Mutations in a nanobody modelled against a DUF5615 protein

An aspartate in a helix stands out beside the largely hydrophobic patch that this nanobody covers on its target, a DUF5615 domain-containing protein from Phycisphaerae. All structures and effects on binding described here come from structure prediction, not from experiment.

Target sequence: MKVLLDENLPHDLRRLIVGRDCFTVAYMKWNGLTNGKLLATAADAGFDVMLTLDAGIEFQHDVRQLPLSVMIVRARTSDMDDLAPLVPAILQHLAKLEPRSVVKVS

Starting nanobody: QVQLQESGGGLVQPGGSLRLSCAASGDVSSIYFMGWYRQSPGKQRELVATILSGGGTYHVYSVKGRFTISRENAKNAWYLQMNSLKPEDTGVYYCHAITESGGQSWGQGTQVTVSS

Here is the predicted structure of the unmutated complex.
């Protein structure tokens, strides 16, 4: 499973996404792509899911036509102190991930 | 299923140290996420530190540089070394484990009291 971390997630979160090939938007050099272009580009590169703090993705796209799955992480802030407690739920949802779905984790 | 047992809590003066231990038994081979949480009176249980099966660690800002989580794979145990203790560290400390199937296990808790 290949996991993409959106720009709004801290790079250190990658170290807690164990057992998956996890990359950031910055590592892939996809900074500045619109959400639609980013999702299409990630799907073409073989990514299964993008993690993001941006809940707006659900309203910007027809979720029935997504090119890959999106996990919306509903943390209070982007600080690792607020994200680390959610990692167990993130990993549980990744283990049962349905293709081309939207998953919300809080 | 996994059973967890804490030990090492107690009463200590500010600036002192304690070492908490968590021993796991049962289906321990599936544990991949291990950690320590604490609960102060009137507050919700909060993360203190975590260690993954691959060795990666995270410590919350309020304890970083003072507390160190570690793991002993041969004994199915993990530890919290607590240095430079402060009165605000007082609480019940719980060890926590998550298995690959998503099951969570908690210990019964050990009291840590930092007081003169």
């Amino acid at each position: 499973m290949k996991v993409l971390l959106d720009e709004n997630l801290p790079h250190d979160l990658r170290r807690l996404i164990v057992g998956r090939d996890c990359f950031t938007v910055a590592y892939m050099k996809w900074n500045g792509l619109t959400n639609g272009k980013l999702l299409a580009t990630a799907a073409d590169a073989g990514f299964d899911v993008m993690l993001t703090l941006d809940a707006g993705i659900e309203f910007q796209h027809d979720v029935r036509q997504l090119p890959l799955s999106v996990m919306i992480v509903r943390a209070r802030t982007s600080d690792m102190d607020d994200l680390a407690p959610l990692v167990p739920a993130i990993l549980q949802h990744l283990a049962k991930l349905e293709p081309r779905s939207v998953v919300k984790v809080s | 299923q996994v059973q967890l047992q804490e030990s090492g809590g107690g009463l200590v003066q500010p600036g002192g140290s304690l070492r908490l231990s968590c021993a796991a038994s049962g289906d321990v081979s599936s544990i991949y996420f291990m950690g320590w949480y604490r609960q102060s009176p009137g507050k919700q249980r909060e993360l203190v530190a975590t260690i993954l099966s691959g060795g990666g660690t995270y410590h919350v800002y309020s304890v970083k540089g003072r507390f160190t989580i570690s793991r002993e794979n041969a004994k199915n145990a993990w530890y919290l070394q607590m240095n430079s203790l402060k009165p605000e560290d007082t609480g019940v400390y719980y060890c926590h484990a998550i298995t690959e199937s998503g099951g969570q296990s908690w210990g019964q808790g050990t009291q840590v009291t930092v007081s003169s």

Residues are numbered sequentially along each chain, without an antibody numbering scheme. The aspartate is target Asp81, which hydrogen-bonds to binder Tyr58 and the backbone of binder Tyr61. Every step mutates the baseline, meaning the best nanobody so far, and is compared with it.

Step 1. Mutating histidine 59 to arginine in CDR2 makes the modelled interaction weaker. The histidine only grazes target Asp81, and the variant has no reliable pose. Arginine could in principle pair with an aspartate, but the contacts do not explain this result.

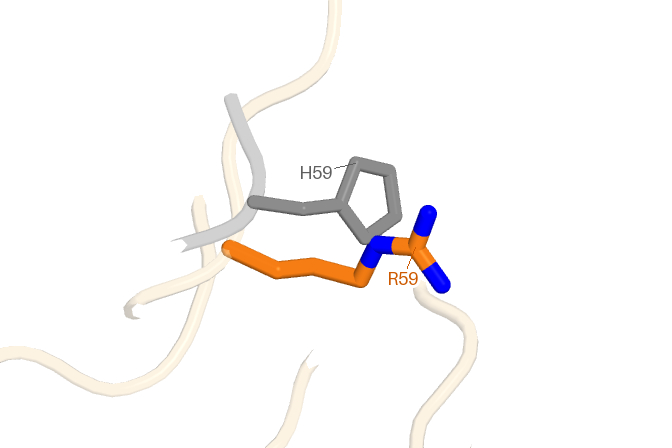
Histidine 59 to arginine, with no target residue near enough to draw; close-ups show old side chains gray, new ones orange and target residues blue. Only one of the repeated predictions is pictured each time, with dashes for its possible hydrogen bonds; the text counts only contacts that most of the models share.

Step 2. Leucine 52 to tyrosine and tyrosine 58 to lysine, both in CDR2, together weaken the modelled interaction. Leu52 rests on target Leu16 and Val18, while Tyr58 lies against target Met80, Asp81 and Ala84 and hydrogen-bonds to the aspartate's side chain and backbone. The variant docks uncertainly, and either mutation could be responsible.

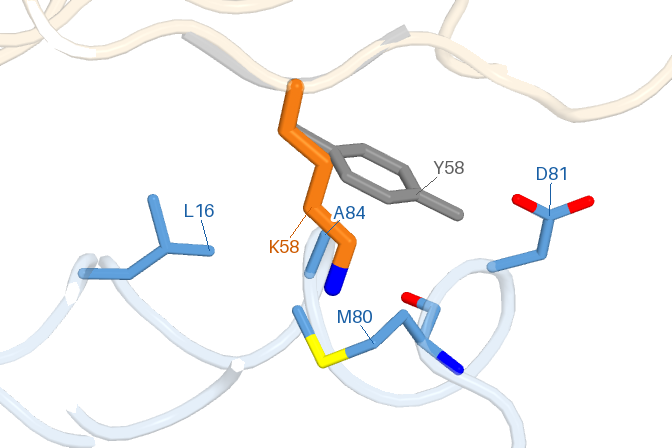
Tyrosine 58 to lysine, overlaid on the baseline pose near target Met80, Asp81 and Ala84.

Step 3. With phenylalanine 33 to isoleucine in CDR1, the modelled interaction gets weaker. The ring sits on target Val87 and Pro88, and without it the model settles on no clear placement. A shorter, branched side chain probably covers this hydrophobic surface less well.

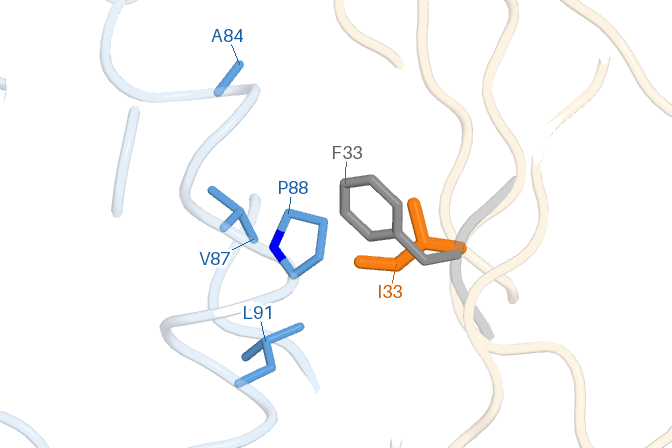
Phenylalanine 33 to isoleucine, overlaid on the baseline pose near target Val87 and Pro88.

Step 4. Leucine 52 to asparagine, paired with glutamate 100 to tyrosine in CDR3, gives a weaker modelled interaction and an uncertain pose. Asparagine would put a polar amide beside target Leu16 and Val18, a plausible cost. Glu100 has no consistent target contact, but its mutation may also contribute.

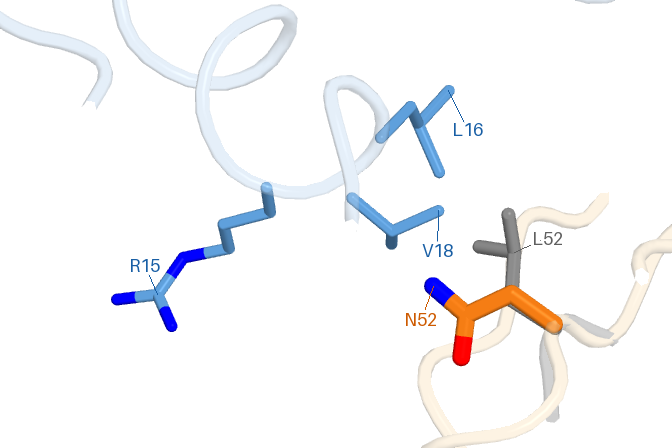
Leucine 52 to asparagine, overlaid on the baseline pose near target Leu16 and Val18.

Step 5. Tyrosine 58 to phenylalanine with histidine 59 to arginine weakens the modelled interaction, leaving no dependable pose. Phenylalanine keeps the ring but lacks the hydroxyl that can bond to target Asp81. Since Arg59 is already unfavorable alone, this step cannot establish the hydroxyl's value.

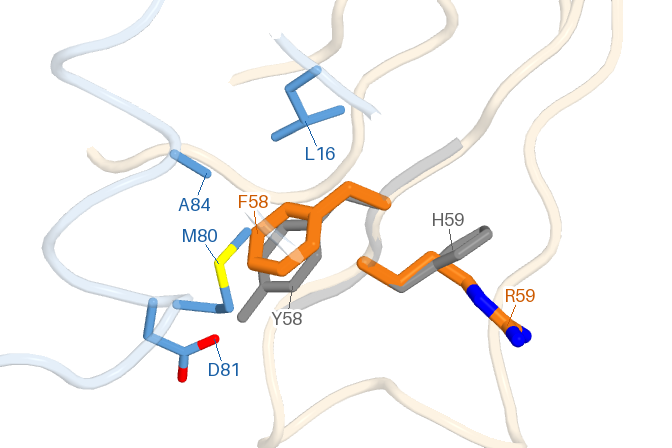
Tyrosine 58 to phenylalanine and histidine 59 to arginine, overlaid on the baseline pose near target Asp81.

Step 6. Phenylalanine 33 to methionine yields a weaker modelled interaction, with the binder's placement unresolved. Methionine is long and hydrophobic, but its flexible chain may be a poor substitute for a rigid, flat face against target Val87 and Pro88.

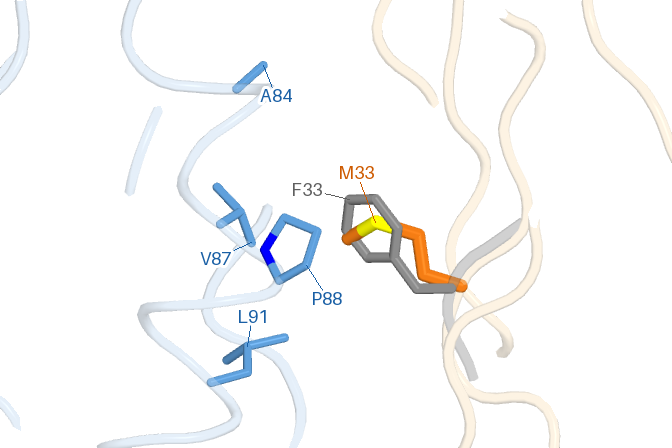
Phenylalanine 33 to methionine, overlaid on the baseline pose near target Val87 and Pro88.

Step 7. After phenylalanine 33 to valine, the modelled interaction is weaker and the docking unreliable. Valine is much smaller than the ring and would likely leave a gap over target Val87 and Pro88.

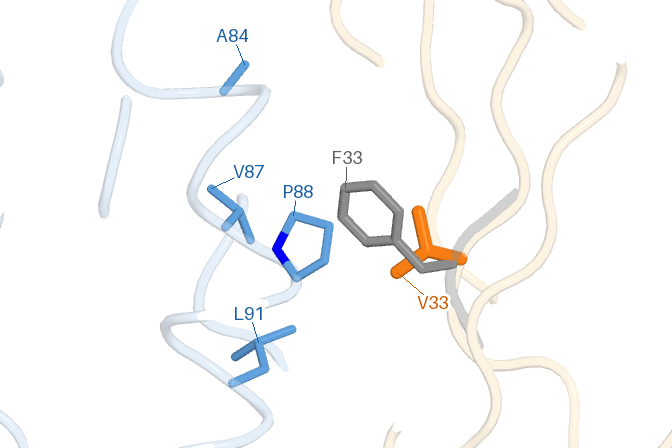
Phenylalanine 33 to valine, overlaid on the baseline pose near target Val87 and Pro88.

Step 8. Glycine 102 to asparagine in CDR3 weakens the modelled interaction. The glycine merely brushes target Gln92, so lost contact hardly explains why the pose becomes uncertain. The loop may need the backbone freedom that glycine allows.

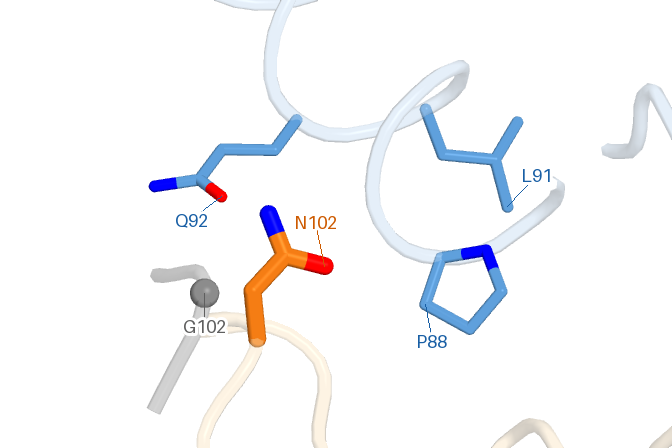
Glycine 102 to asparagine, with target Pro88, Leu91 and Gln92.

Step 9. Changing tyrosine 58 to arginine makes the modelled interaction weaker. Although the new charge complements target Asp81, no trustworthy pose emerges. Tyrosine's combination of hydrogen bonding to Asp81 and ring packing on target Met80 and Ala84 appears to suit this spot better.

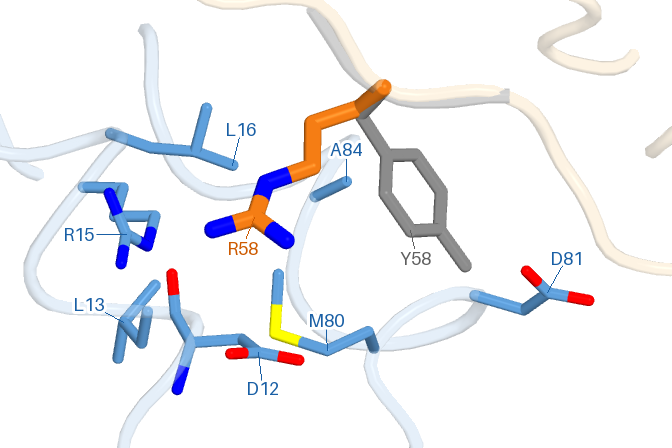
Tyrosine 58 to arginine, overlaid on the baseline pose near target Met80, Asp81 and Ala84.

Step 10. Phenylalanine 33 to leucine leaves the modelled interaction weaker and the pose undefined. Leucine now joins isoleucine, methionine and valine in falling short, which suggests that target Val87 and Pro88 favor an aromatic face over hydrophobicity alone. Aromatic rings commonly stack well on proline.

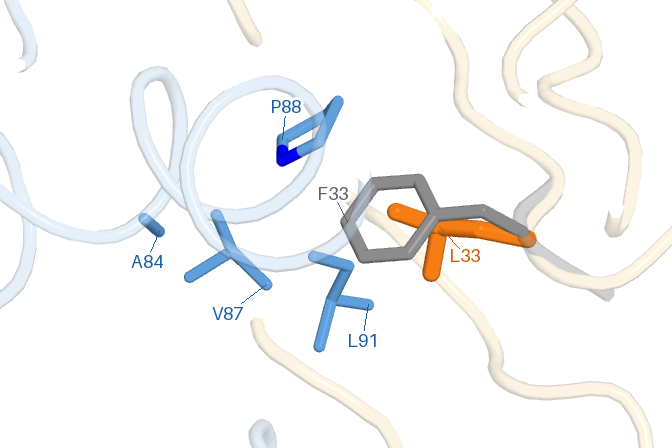
Phenylalanine 33 to leucine, overlaid on the baseline pose near target Val87 and Pro88.

Step 11. Tyrosine 32 to methionine in CDR1, combined with histidine 59 to lysine, weakens the modelled interaction. Tyr32 leans on target Leu91, and His59 lies at the fringe of target Asp81. The variant cannot be placed with confidence, and the two effects cannot be separated.

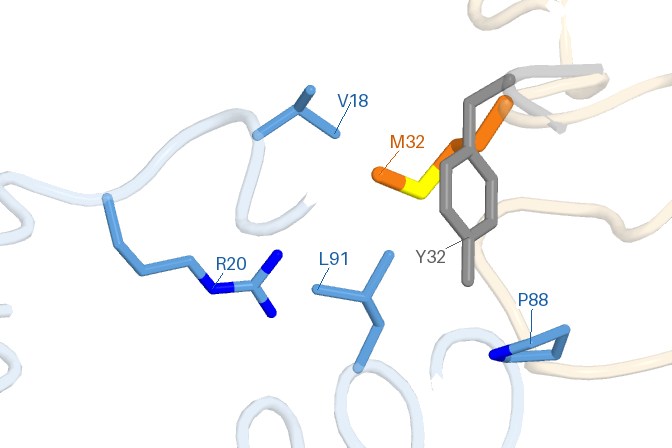
Tyrosine 32 to methionine, overlaid on the baseline pose near target Val18, Arg20 and Leu91.

Step 12. Under tyrosine 58 to asparagine and glycine 102 to serine, the modelled interaction gets weaker, with no settled pose. Asparagine may be too short to reproduce the tyrosine's contacts around target Asp81, while serine restricts the loop near target Gln92. Either could matter.

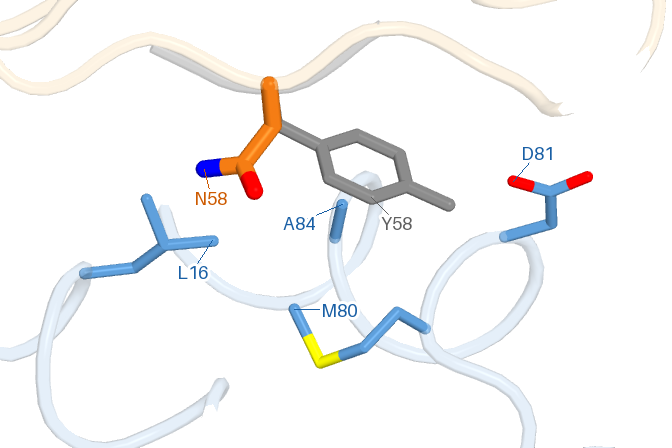
Tyrosine 58 to asparagine, overlaid on the baseline pose near target Met80, Asp81 and Ala84.

Step 13. Leucine 52 to alanine makes the modelled interaction stronger, and the variant becomes the baseline. Alanine keeps the contact with target Val18 but gives up target Leu16. Binder Phe33 now reaches both Leu16 and target Leu91, binder His96 meets target Pro88, and binder Tyr32 leaves Leu91. The smaller side chain seems to make room for the neighboring ring to seat more fully.

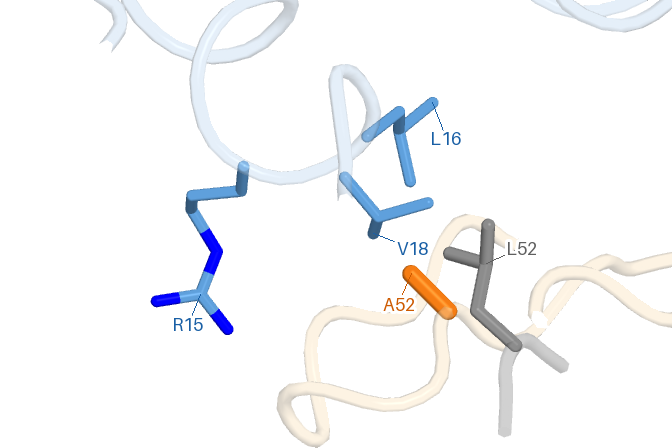
Leucine 52 to alanine, with target Arg15, Leu16 and Val18.

Step 14. With glutamine 104 to serine in CDR3, the modelled interaction gets stronger, so Ser104 is carried forward. The glutamine touches and hydrogen-bonds to target Gln92, whereas serine scarcely reaches it. Binder Ile98 gains contact with Gln92 instead, and this packing may be worth more than an exposed hydrogen bond that competes with water.

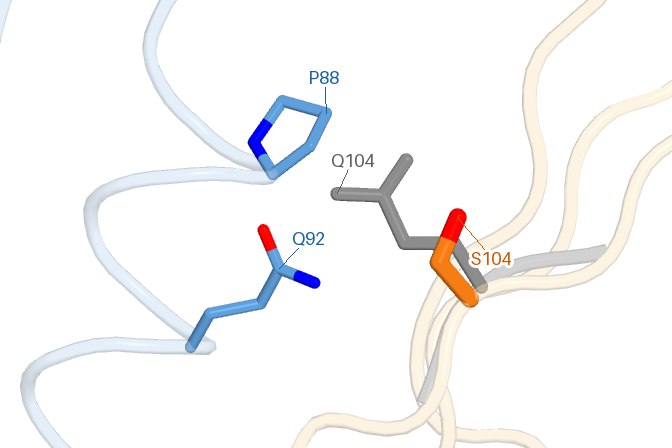
Glutamine 104 to serine, with target Pro88 and Gln92.

Step 15. Glycine 56 to alanine in CDR2 leaves the modelled interaction about the same. Glycine skims target Arg15 and Leu16, and the added methyl group rests on Arg15. That small contact brings no evident benefit, and the baseline keeps its glycine.

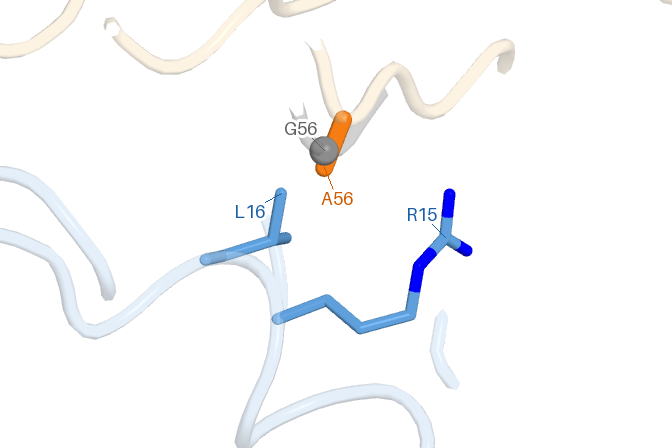
Glycine 56 to alanine, with target Arg15 and Leu16.

Step 16. Tyrosine 32 to glutamate together with glycine 56 to alanine strengthens the modelled interaction, and both enter the baseline. Tyr32 by now lies on target Val18 and Gly19. Glutamate retains Val18 and forms a salt bridge with target Arg20, while Ala56 again meets target Arg15. Because Ala56 alone changes little, the new charge pair is the likelier source of the gain.

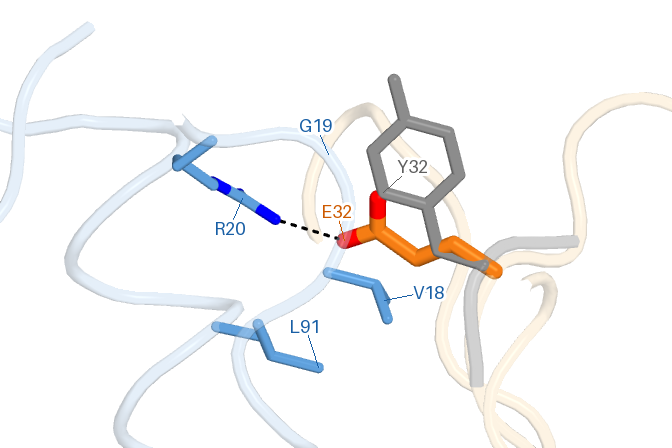
Tyrosine 32 to glutamate, with target Val18, Gly19 and Arg20.

Step 17. Isoleucine 98 to leucine in CDR3 makes the modelled interaction much weaker. Isoleucine fits against target Pro88 and Gln92, but its isomer yields no credible pose. With size and hydrophobicity essentially unchanged, the branch next to the backbone probably matters, for fit or for local conformation.

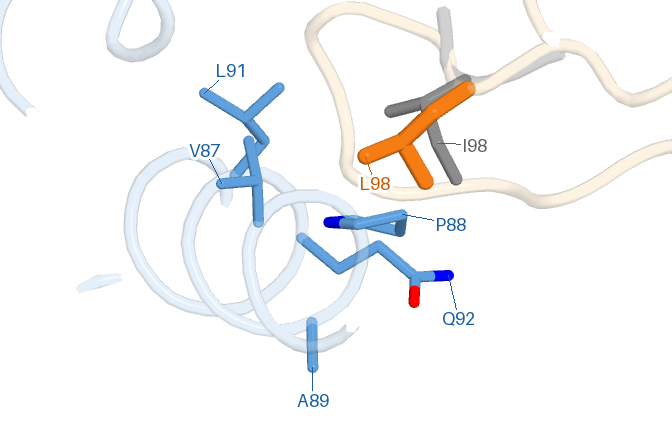
Isoleucine 98 to leucine, overlaid on the baseline pose near target Pro88 and Gln92.

Step 18. Glycine 102 to arginine sharply weakens the modelled interaction. In this baseline the glycine's backbone hydrogen-bonds to target Gln92. Arginine keeps that bond and adds contact with target Ala95, so the contacts do not explain the drop. As with asparagine, losing glycine's flexibility is a possible cause.

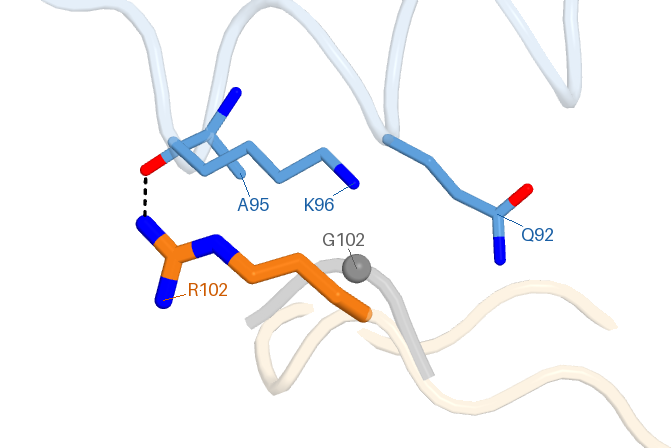
Glycine 102 to arginine, with target Gln92, Ala95 and Lys96.

Step 19. After serine 104 to arginine, the modelled interaction is far weaker. Serine hardly touches the target, whereas arginine presses on target Pro88 and Gln92 and hydrogen-bonds to the latter. Binder Ile98 loses its Gln92 contact, reversing the shift in step 14. Long side chains at 104 appear to compete with the isoleucine.

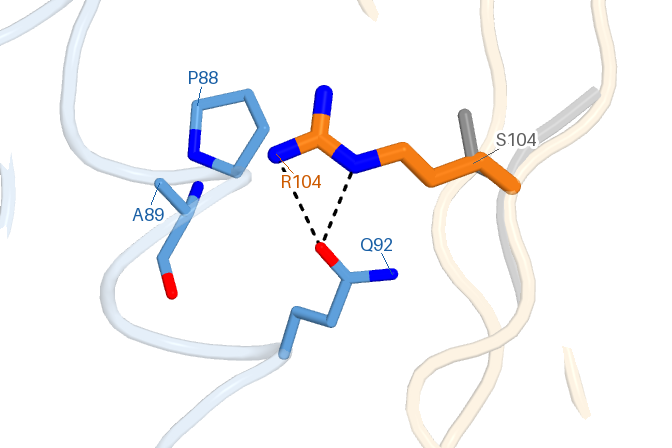
Serine 104 to arginine, with target Pro88, Ala89 and Gln92.

The best design is the baseline from step 16, carrying tyrosine 32 to glutamate, leucine 52 to alanine, glycine 56 to alanine and glutamine 104 to serine. Its modelled interaction is far stronger than the starting nanobody's, and its interface is predicted with confidence.

Final nanobody: QVQLQESGGGLVQPGGSLRLSCAASGDVSSIEFMGWYRQSPGKQRELVATIASGGATYHVYSVKGRFTISRENAKNAWYLQMNSLKPEDTGVYYCHAITESGGSSWGQGTQVTVSS

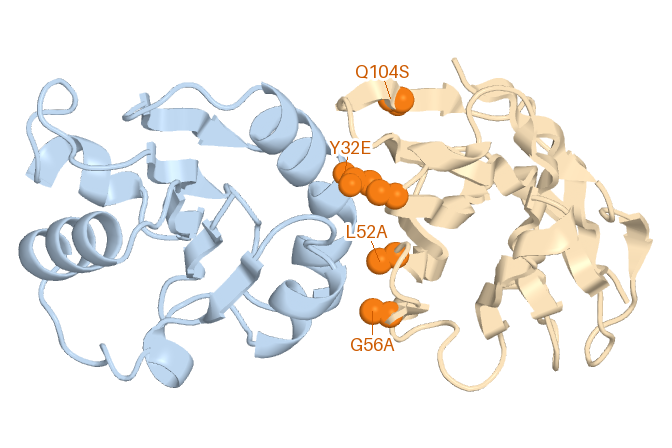
The final complex, with the target pale blue, the binder pale orange and side chains that differ from the start as orange spheres.

For this target, the predictions favor a binder built around three side chains: an aromatic Phe33 over target Leu16, Val87, Pro88 and Leu91; Tyr58 packing and hydrogen-bonding at target Asp81; and a beta-branched Ile98 against target Pro88 and Gln92. Binder Leu47, Val60 and Tyr61 in the framework, along with His96, add contacts that these steps leave untested. Around this core, the model prefers small residues at binder positions 52 and 104, glycine at 102, and a glutamate at 32 facing target Arg20, while alanine at 56 is tolerated. It disfavors aliphatic replacements for Phe33, leucine at 98, arginine at 58 or 59 despite the nearby aspartate, and long side chains at 102 or 104, even when they add contacts.